# Minibinder edits against an anti-anti-sigma factor from Streptosporangiales

Target sequence: MTLLSIAIHPFHGFCLVRLAGDLAGDTREPWARTVDGDLLGSGRSRIVVDAARLGFCDLSGLRALMASQRRAEGMGGALRLIGVQGALARLIVVAQVVDQFPPYSGLAHASSWPRPP

Starting binder sequence: SLATQVIKFIKKIKNLPPDISRQWMGLIEEALELAYKSAKKKGSKKAKEFKELLKLARKIFKEIKKKQKQ

Predicted structure:
């Protein structure tokens, strides 16, 4: 069994979540407790996930990301991914979820929430 | 379909900075190549579909890279 490291970096207007390790069935509960519990439970619904150091992700991990994304969207926010590579990138392509997890060029792009015109 | 998804990916990445765009082109090729190899090893009829999609994606990526001209 491998571990998931979750680092939270609050910014004005959003939270950056940096992942390292594995996001899979056995690490789904730590993910949900931190993101669904701590962040979403405290009203922080604008989330950028940096997956650059994520070593492994399976379908259970992708489903966890999607569940948290749906909840963030229900609160008026969003959950966006940057640094997508490796297993997670392959899952997004094969599971055909680019509409849910479109590519962002980096933190500045992913944290650009709606502005007055 | 997977083909529709790949086309959607291409539309989204071609307008990103060239370095990020090229990163994603590589990730998409890798995903399709692994899907093709897995399907071929299993004798799946989908192997031909994945091979043709990989060929199409490579053609499109070559054209995008040419237009990005570094």
């Amino acid at each position: 069994m491998t571990l998931l490291s979750i680092a939270i970096h609050p910014f004005h207007g959003f939270c950056l979540v940096r992942l390292a390790g594995d996001l899979a069935g056995d690490t789904r509960e730590p993910w949900a407790r931190t993101v669904d519990g701590d962040l979403l439970g405290s009203g922080r619904s604008r989330i950028v996930v940096d997956a650059a150091r994520l070593g492994f992700c399976d379908l259970s991990g992708l489903r966890a990301l999607m569940a948290s994304q749906r909840r963030a969207e229900g609160m008026g926010g969003a959950l966006r991914l940057i640094g997508v590579q490796g297993a997670l990138a392959r899952l997004i392509v094969v599971a055909q979820v680019v509409d849910q997890f479109p590519p962002y060029s980096g933190l500045a792009h992913a944290s650009s929430w709606p502005r007055p015109p | 379909s997977l083909a529709t998804q790949v086309i959607k990916f291409i539309k989204k990445i071609k307008n990103l900075p060239p370095d990020i765009s090229r990163q994603w082109m590589g990730l998409i090729e890798e995903a399709l190549e692994l899907a093709y190899k897995s399907a071929k090893k299993k004798g799946s009829k989908k192997a031909k579909e994945f091979k043709e999609l990989l060929k199409l994606a490579r053609k499109i990526f070559k054209e995008i890279k040419k237009k990005q001209k570094q």

All structures and changes in binding described here are computed predictions, not laboratory measurements.

## Contacts from helices 1 and 2

The first design has methionine in place of both Lys12 and Gln68 of the binder. Lys12, in helix 1, rests against target Val98, Pro102 and Pro103, while Gln68, in helix 3, has no lasting target contact. With these edits in place, the binder is predicted to outperform the starting design, and it becomes the current lead. Met12 keeps the same neighbors and binder Phe9 gains target Pro103, although binder Gln5 loses a hydrogen bond to the backbone of target Val97. An uncharged side chain plausibly suits this nonpolar patch better, but neither edit is tested alone.

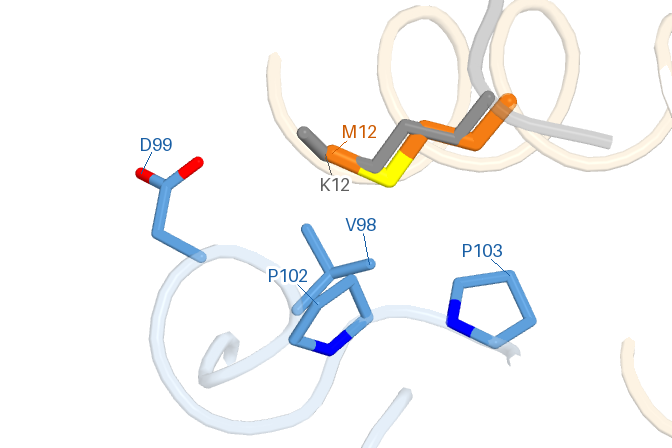
Methionine in place of Lys12 near target Val98, Asp99, Pro102 and Pro103, with the old side chain gray, the new one orange and target residues blue. Here and below, any dashes link polar atoms that lie close in one sampled model; the text follows the consensus of the predictions, so the two can differ.

Next come aspartate in place of Ile13, which touches target Pro103 from helix 1, and glycine in place of Ile20, which touches target Ser105 from helix 2. The predicted verdict is a greatly impaired binder, and both edits are dropped. No reliable binding arrangement emerges. A charge against proline could be costly, as could glycine's lack of a side chain and poor helix propensity.

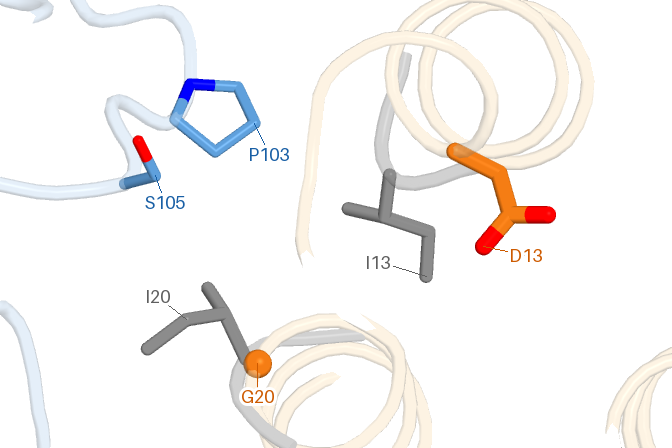
Aspartate in place of Ile13 and glycine in place of Ile20, overlaid on the earlier design's pose, with target Pro103 and Ser105.

In helix 2, alanine goes in place of Leu27, which meets target Gln85 and Ala89, and leucine in place of Ala31, which meets target Arg90 and Val93. If both are introduced, binding is expected to suffer greatly, so the current lead stands. The model cannot place this binder with confidence. Leu31 may crowd a close approach to the target helix, though the trimming of Leu27 could also matter.

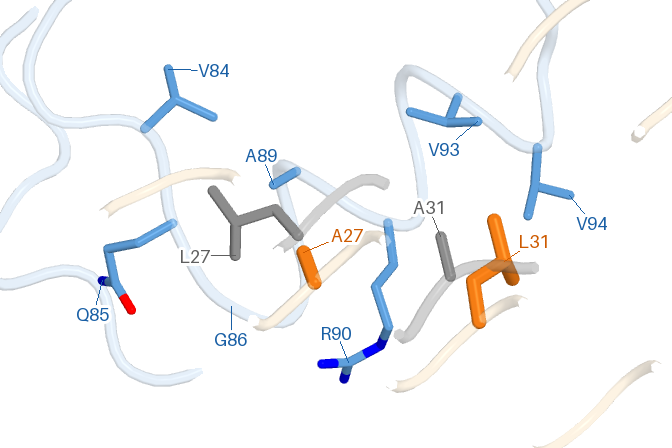
Alanine in place of Leu27 and leucine in place of Ala31, with target Gln85, Ala89, Arg90 and Val93.

Another design has isoleucine in place of Lys8, a helix 1 residue that lies against target Val98 and forms a salt bridge with target Asp99. The binder bearing this edit falls far below the current lead in the prediction and is set aside. Its position on the target is uncertain. Isoleucine cannot pair with a carboxylate, so losing the salt bridge is a likely cause.

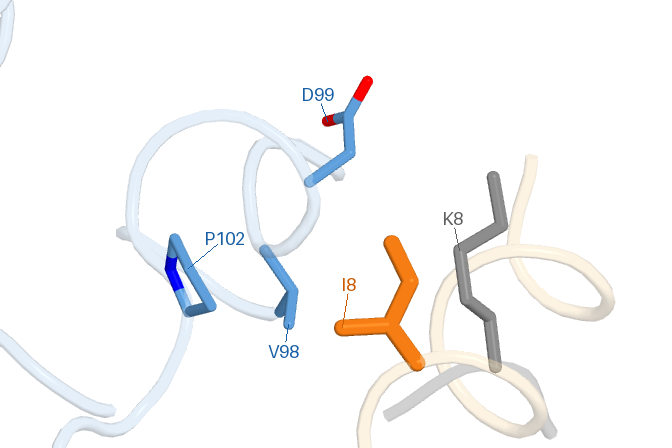
Isoleucine in place of Lys8, with target Val98, Asp99 and Pro102.

## Helix 2 and the loop before it

This design has aspartate in place of Leu27, the neighbor of target Gln85 and Ala89, and leucine in place of Ala35, which only grazes target Val94. With both in place, the binder outperforms the current lead in the model, and the edits are carried forward. Leu35 sits against Val94, and Asp27 retains Ala89. Binder Gln23 picks up target Gln85, while binder Leu34 leaves target Arg90. Fuller hydrophobic cover of Val94 and an acid near Arg90 could each help, but their shares cannot be separated.

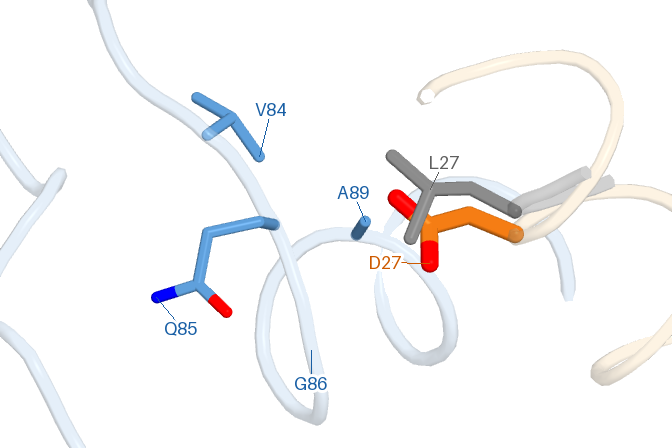
Aspartate in place of Leu27, with target Val84, Gln85, Gly86 and Ala89.

Phenylalanine then goes in place of Leu35, which rests on target Val94. The computed verdict is a severely impaired binder, and leucine stays. Phe35 still touches Val94, so the contacts do not explain the result. The rigid ring may be too large or the wrong shape for this spot.

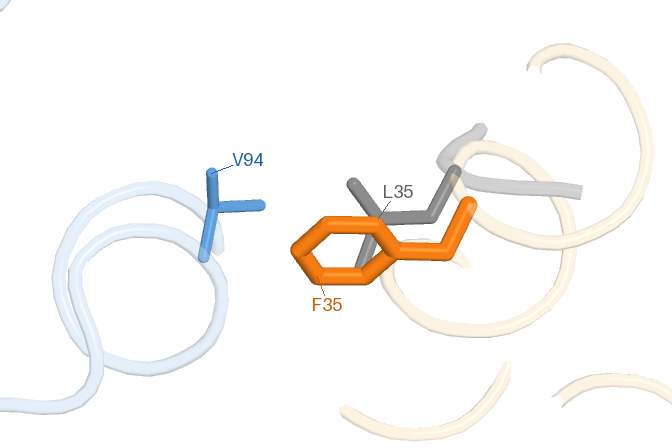
Phenylalanine in place of Leu35, with target Val94.

The next edits are glutamine in place of Pro17, a loop residue touching target Ser105, and arginine in place of Ile28, a helix 2 residue that just brushes target Val93. If they are introduced, a large impairment is predicted, and neither is kept. No dependable complex is obtained. Removing proline may loosen the loop, and arginine may bring a charge into nonpolar surroundings.

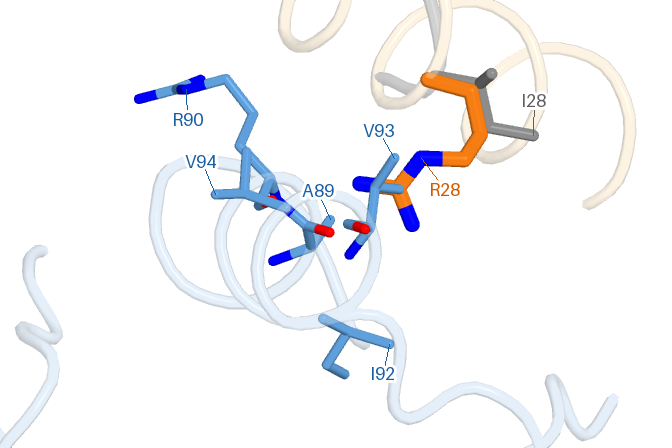
Arginine in place of Ile28, overlaid on the earlier design's pose, with target Ala89, Arg90, Ile92, Val93 and Val94.

A single edit puts leucine in place of Ile20, beside target Ser105. The binder bearing it is predicted to perform much like the current lead, which is retained. Leu20 keeps the contact and binder Leu16 also reaches Ser105, while binder Ile13 loses target Pro103. The position appears indifferent to where the hydrophobic side chain branches.

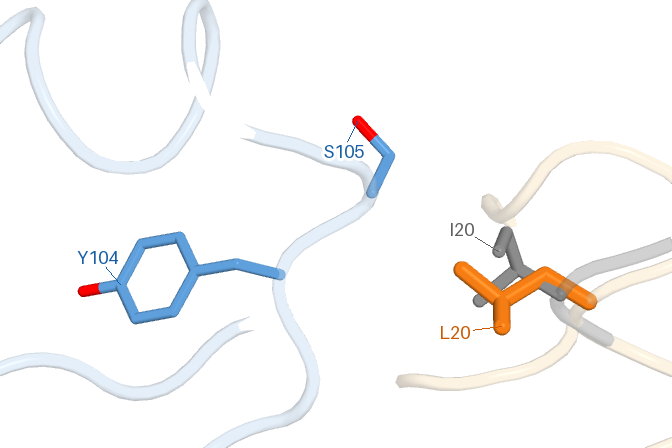
Leucine in place of Ile20, with target Tyr104 and Ser105.

## The target surface from Gln96 to Ser105

In helix 1, arginine goes in place of both Gln5 and Ile13. Gln5 touches target Gln96 and hydrogen-bonds to the backbone of target Val98, and Ile13 leans on target Pro103. With these edits in place, the modelled binder greatly underperforms the current lead and is discarded. The prediction does not settle on a bound position. Both charged replacements of Ile13 accompany large losses, suggesting a need for a nonpolar residue, but each comes with another edit.

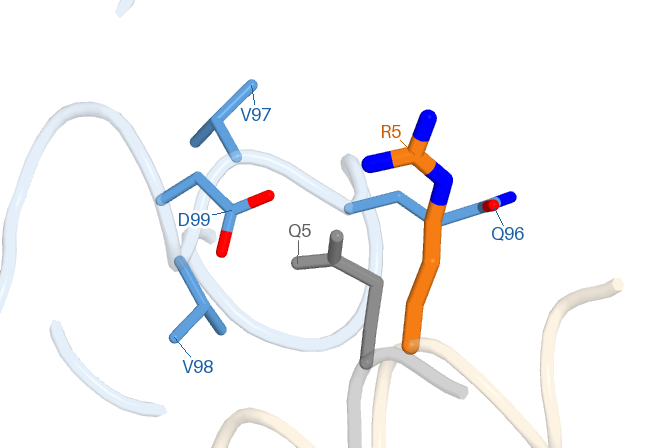
Arginine in place of Gln5, with target Gln96, Val97, Val98 and Asp99.

The following design has arginine in place of Leu16, a loop residue on target Pro103, and lysine in place of Ile20, on target Ser105. The predicted verdict is a much poorer binder, so the current lead is unchanged. The complex cannot be modelled reliably. These neighboring positive charges may disrupt a hydrophobic cluster covering the target loop.

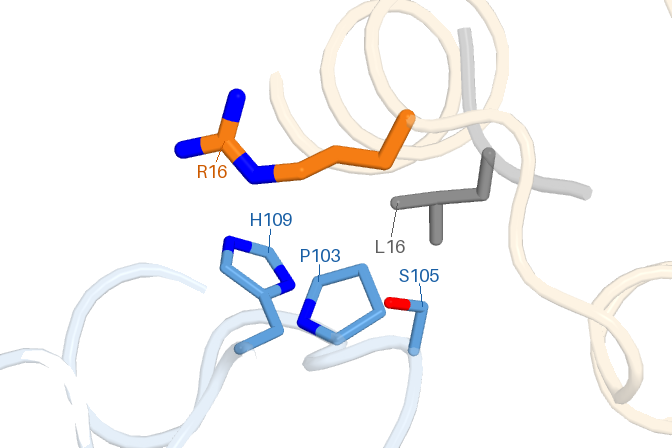
Arginine in place of Leu16, with target Pro103, Ser105 and His109.

Glutamine in place of Leu16, again at target Pro103, is paired with phenylalanine in place of Gln23, which meets target Gln85 from helix 2. If this pair is introduced, binding is expected to worsen sharply, and the edits are not adopted. No trustworthy placement results. Even a neutral polar group may cover Pro103 poorly, or the ring may fit badly beside Gln85.

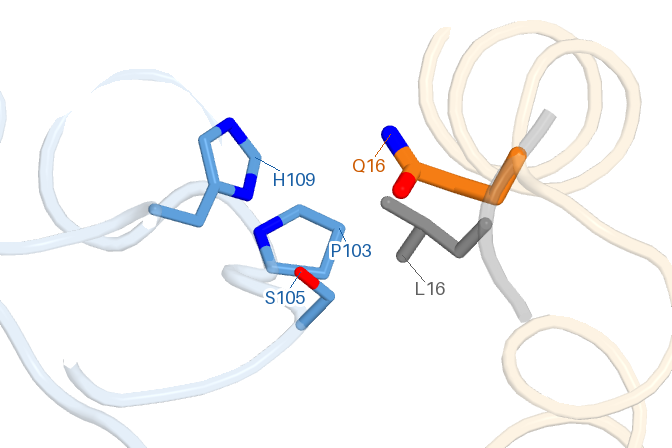
Glutamine in place of Leu16, overlaid on the earlier design's pose, with target Pro103, Ser105 and His109.

Arginine in place of Lys8, which contacts target Val98 and pairs with target Asp99, is combined with phenylalanine in place of Leu35, on target Val94. The binder bearing both is predicted to fare far worse than the current lead and is dropped. Arg8 preserves the salt bridge but loses Val98, Phe35 stays on Val94, and binder Leu2 loses a backbone hydrogen bond to target Gln96. Phe35 alone gives a large computed loss, so little can be concluded about Arg8.

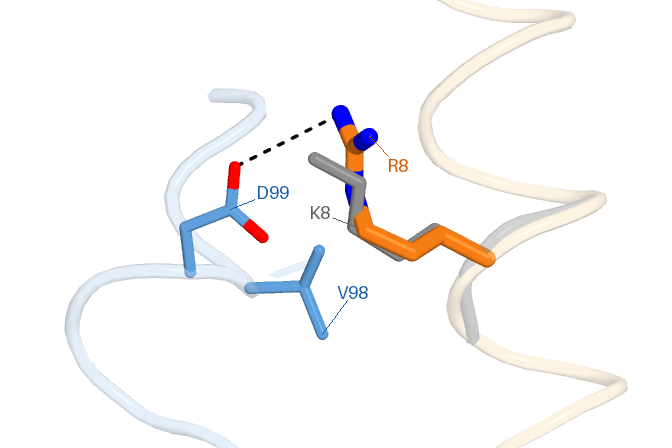
Arginine in place of Lys8, with target Val98 and Asp99.

## The target-facing side of helix 2

Here methionine goes in place of Ile20, at target Ser105, and glutamine in place of Glu30, which forms a salt bridge with target Arg90. With these in place, the binder roughly matches the current lead in the prediction and does not replace it. Met20 holds Ser105, and Gln30 hydrogen-bonds to Arg90. As with Leu20, binder Leu16 gains Ser105 and binder Ile13 loses target Pro103. Position 20 seems to accept various sizeable nonpolar residues, and the charge at position 30 looks dispensable.

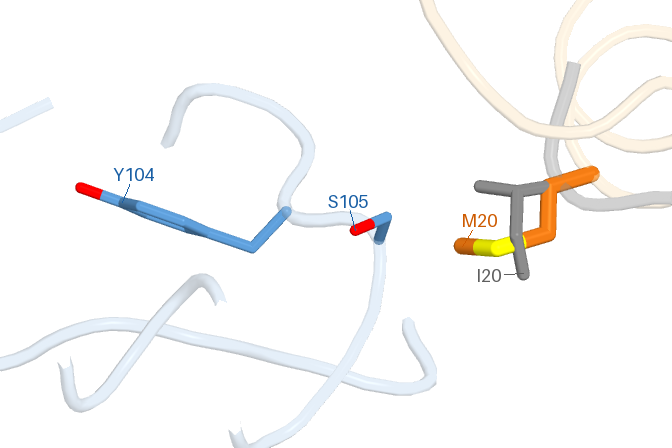
Methionine in place of Ile20, with target Tyr104 and Ser105.

The next design has serine in place of Pro17, at target Ser105, and aspartate in place of Leu35, at target Val94. The computed verdict is a heavily impaired binder, and both edits are abandoned. Its docking is left unresolved. A carboxylate is a poor partner for valine, and serine may make the loop too flexible, so either edit could be responsible.

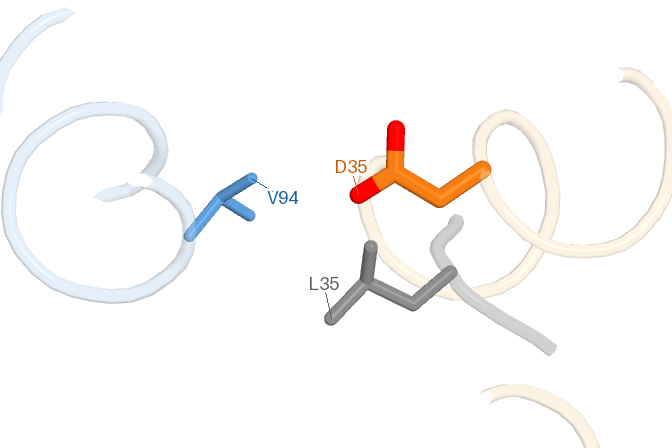
Aspartate in place of Leu35, with target Val94.

Isoleucine in place of Trp24 comes with lysine in place of Glu30. Trp24 spans target Val84, Ala89 and Pro103, and Glu30 pairs with target Arg90. If both edits are made, the prediction is a large impairment, and the current lead stays. The model finds no convincing bound arrangement. Isoleucine is probably too small to bridge those residues, and lysine may repel Arg90.

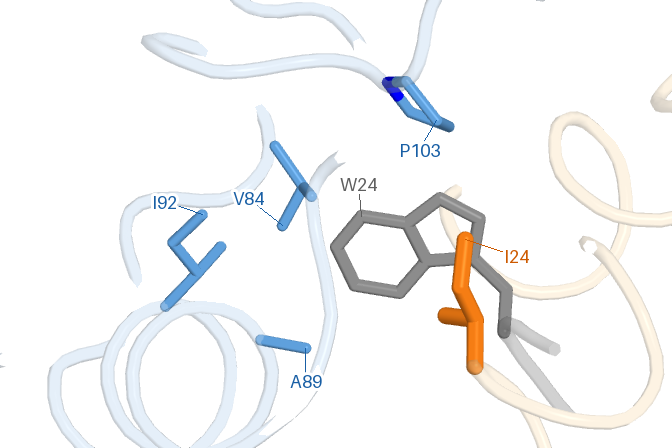
Isoleucine in place of Trp24, with target Val84, Ala89, Ile92 and Pro103.

## Contacts near target Gln96, Pro103 and Arg90

Tryptophan goes in place of Gln5, which meets target Gln96 and the backbone of target Val98, and threonine in place of Leu16, on target Pro103. The binder bearing these edits is predicted to underperform the current lead by a wide margin, and neither is retained. Its placement is unreliable. The bulky ring may disturb the polar contact at position 5, while threonine offers Pro103 less nonpolar surface.

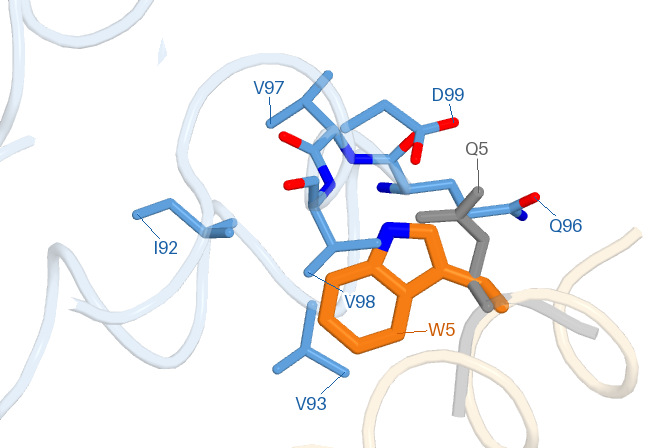
Tryptophan in place of Gln5, overlaid on the earlier design's pose, with target Val93, Gln96, Val98 and Asp99.

Near the start of helix 1, phenylalanine goes in place of Leu2, which touches target Gln96 and hydrogen-bonds to it through the backbone. With this edit in place, the binder is predicted to outperform the current lead and succeeds it. Phe2 stays against Gln96 without that hydrogen bond. Binder Gln5 moves from target Gln96 and Val98 to a hydrogen bond with target Asp99, binder Phe9 gains target Pro102, and binder Lys8 leaves Val98. The ring may offer Gln96 a broader surface and seat the helix slightly differently.

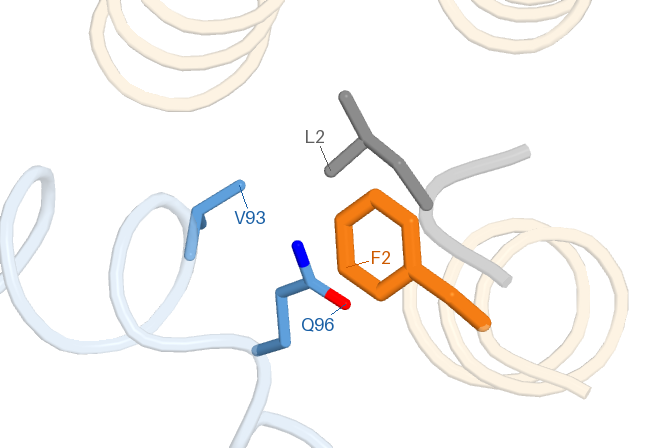
Phenylalanine in place of Leu2, with target Val93 and Gln96.

Alanine is then put in place of Glu30, the helix 2 partner of target Arg90. The predicted verdict is a roughly equivalent binder, and glutamate is kept. Ala30 still touches Arg90 but cannot form the salt bridge. As with Gln30, that pairing appears to add little, perhaps because binder Asp27 also lies near the arginine.

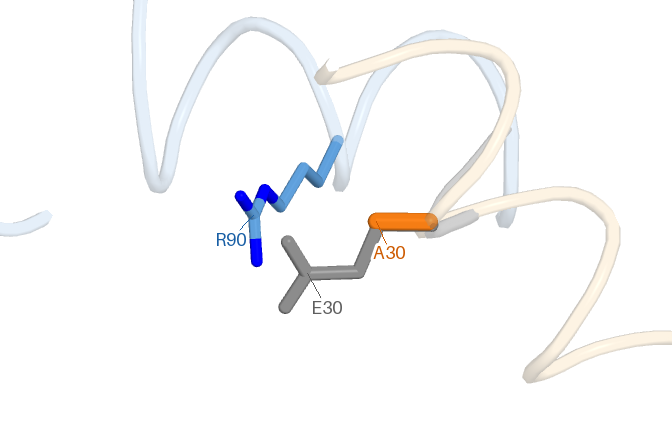
Alanine in place of Glu30, with target Arg90.

## The interface as a whole

The best design carries Phe2, Met12, Asp27, Leu35 and Met68. It is predicted to bind far better than the starting design, and its interface is modelled with confidence.

Final binder sequence: SFATQVIKFIKMIKNLPPDISRQWMGDIEEALELLYKSAKKKGSKKAKEFKELLKLARKIFKEIKKKMKQ

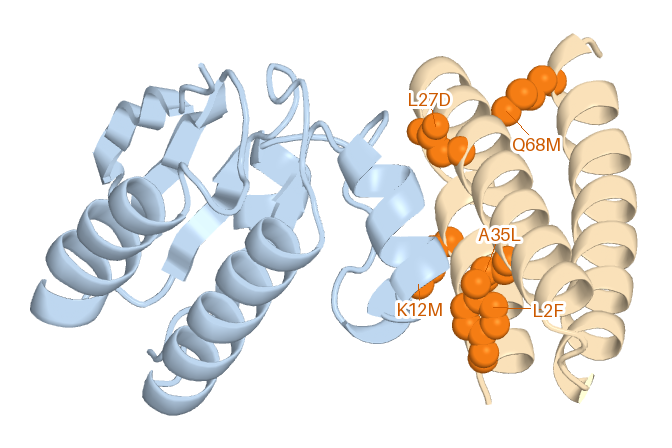
The final complex, with the target pale blue, the binder pale orange and side chains that differ from the start as orange spheres.

The predictions favor nonpolar cover of the target surface from Val98 to Ser105, supplied by binder Phe9, Met12, Ile13, Leu16, Pro17 and Ile20, with leucine or methionine also tolerated at position 20. Binder Trp24 bridges target Val84, Ala89 and Pro103. Along the target helix, the favored design keeps a small residue at binder position 31 and sets Leu34 and Leu35 against target Val94. At binder position 2, phenylalanine is preferred to leucine beside target Gln96.

Among the binder's polar residues, Asp27 forms a salt bridge with target Arg90 and a hydrogen bond to the backbone of target Gly86 in the final model. Gln5 hydrogen-bonds to target Asp99, and Gln23 meets target Gln85. Position 30 accepts glutamate, glutamine or alanine. Lysine is favored over isoleucine at position 8, although it shows no persistent contact in the final model.

The clearest binder edits to avoid are phenylalanine at position 35 and isoleucine at position 8, each predicted to be very costly alone. Evidence from paired edits, which is less certain, also argues against charged or polar residues at positions 13, 16, 20, 28 and 35, glycine at 20, replacing Pro17, shrinking Trp24, enlarging Gln5, Gln23 or Ala31, and placing a positive charge opposite target Arg90.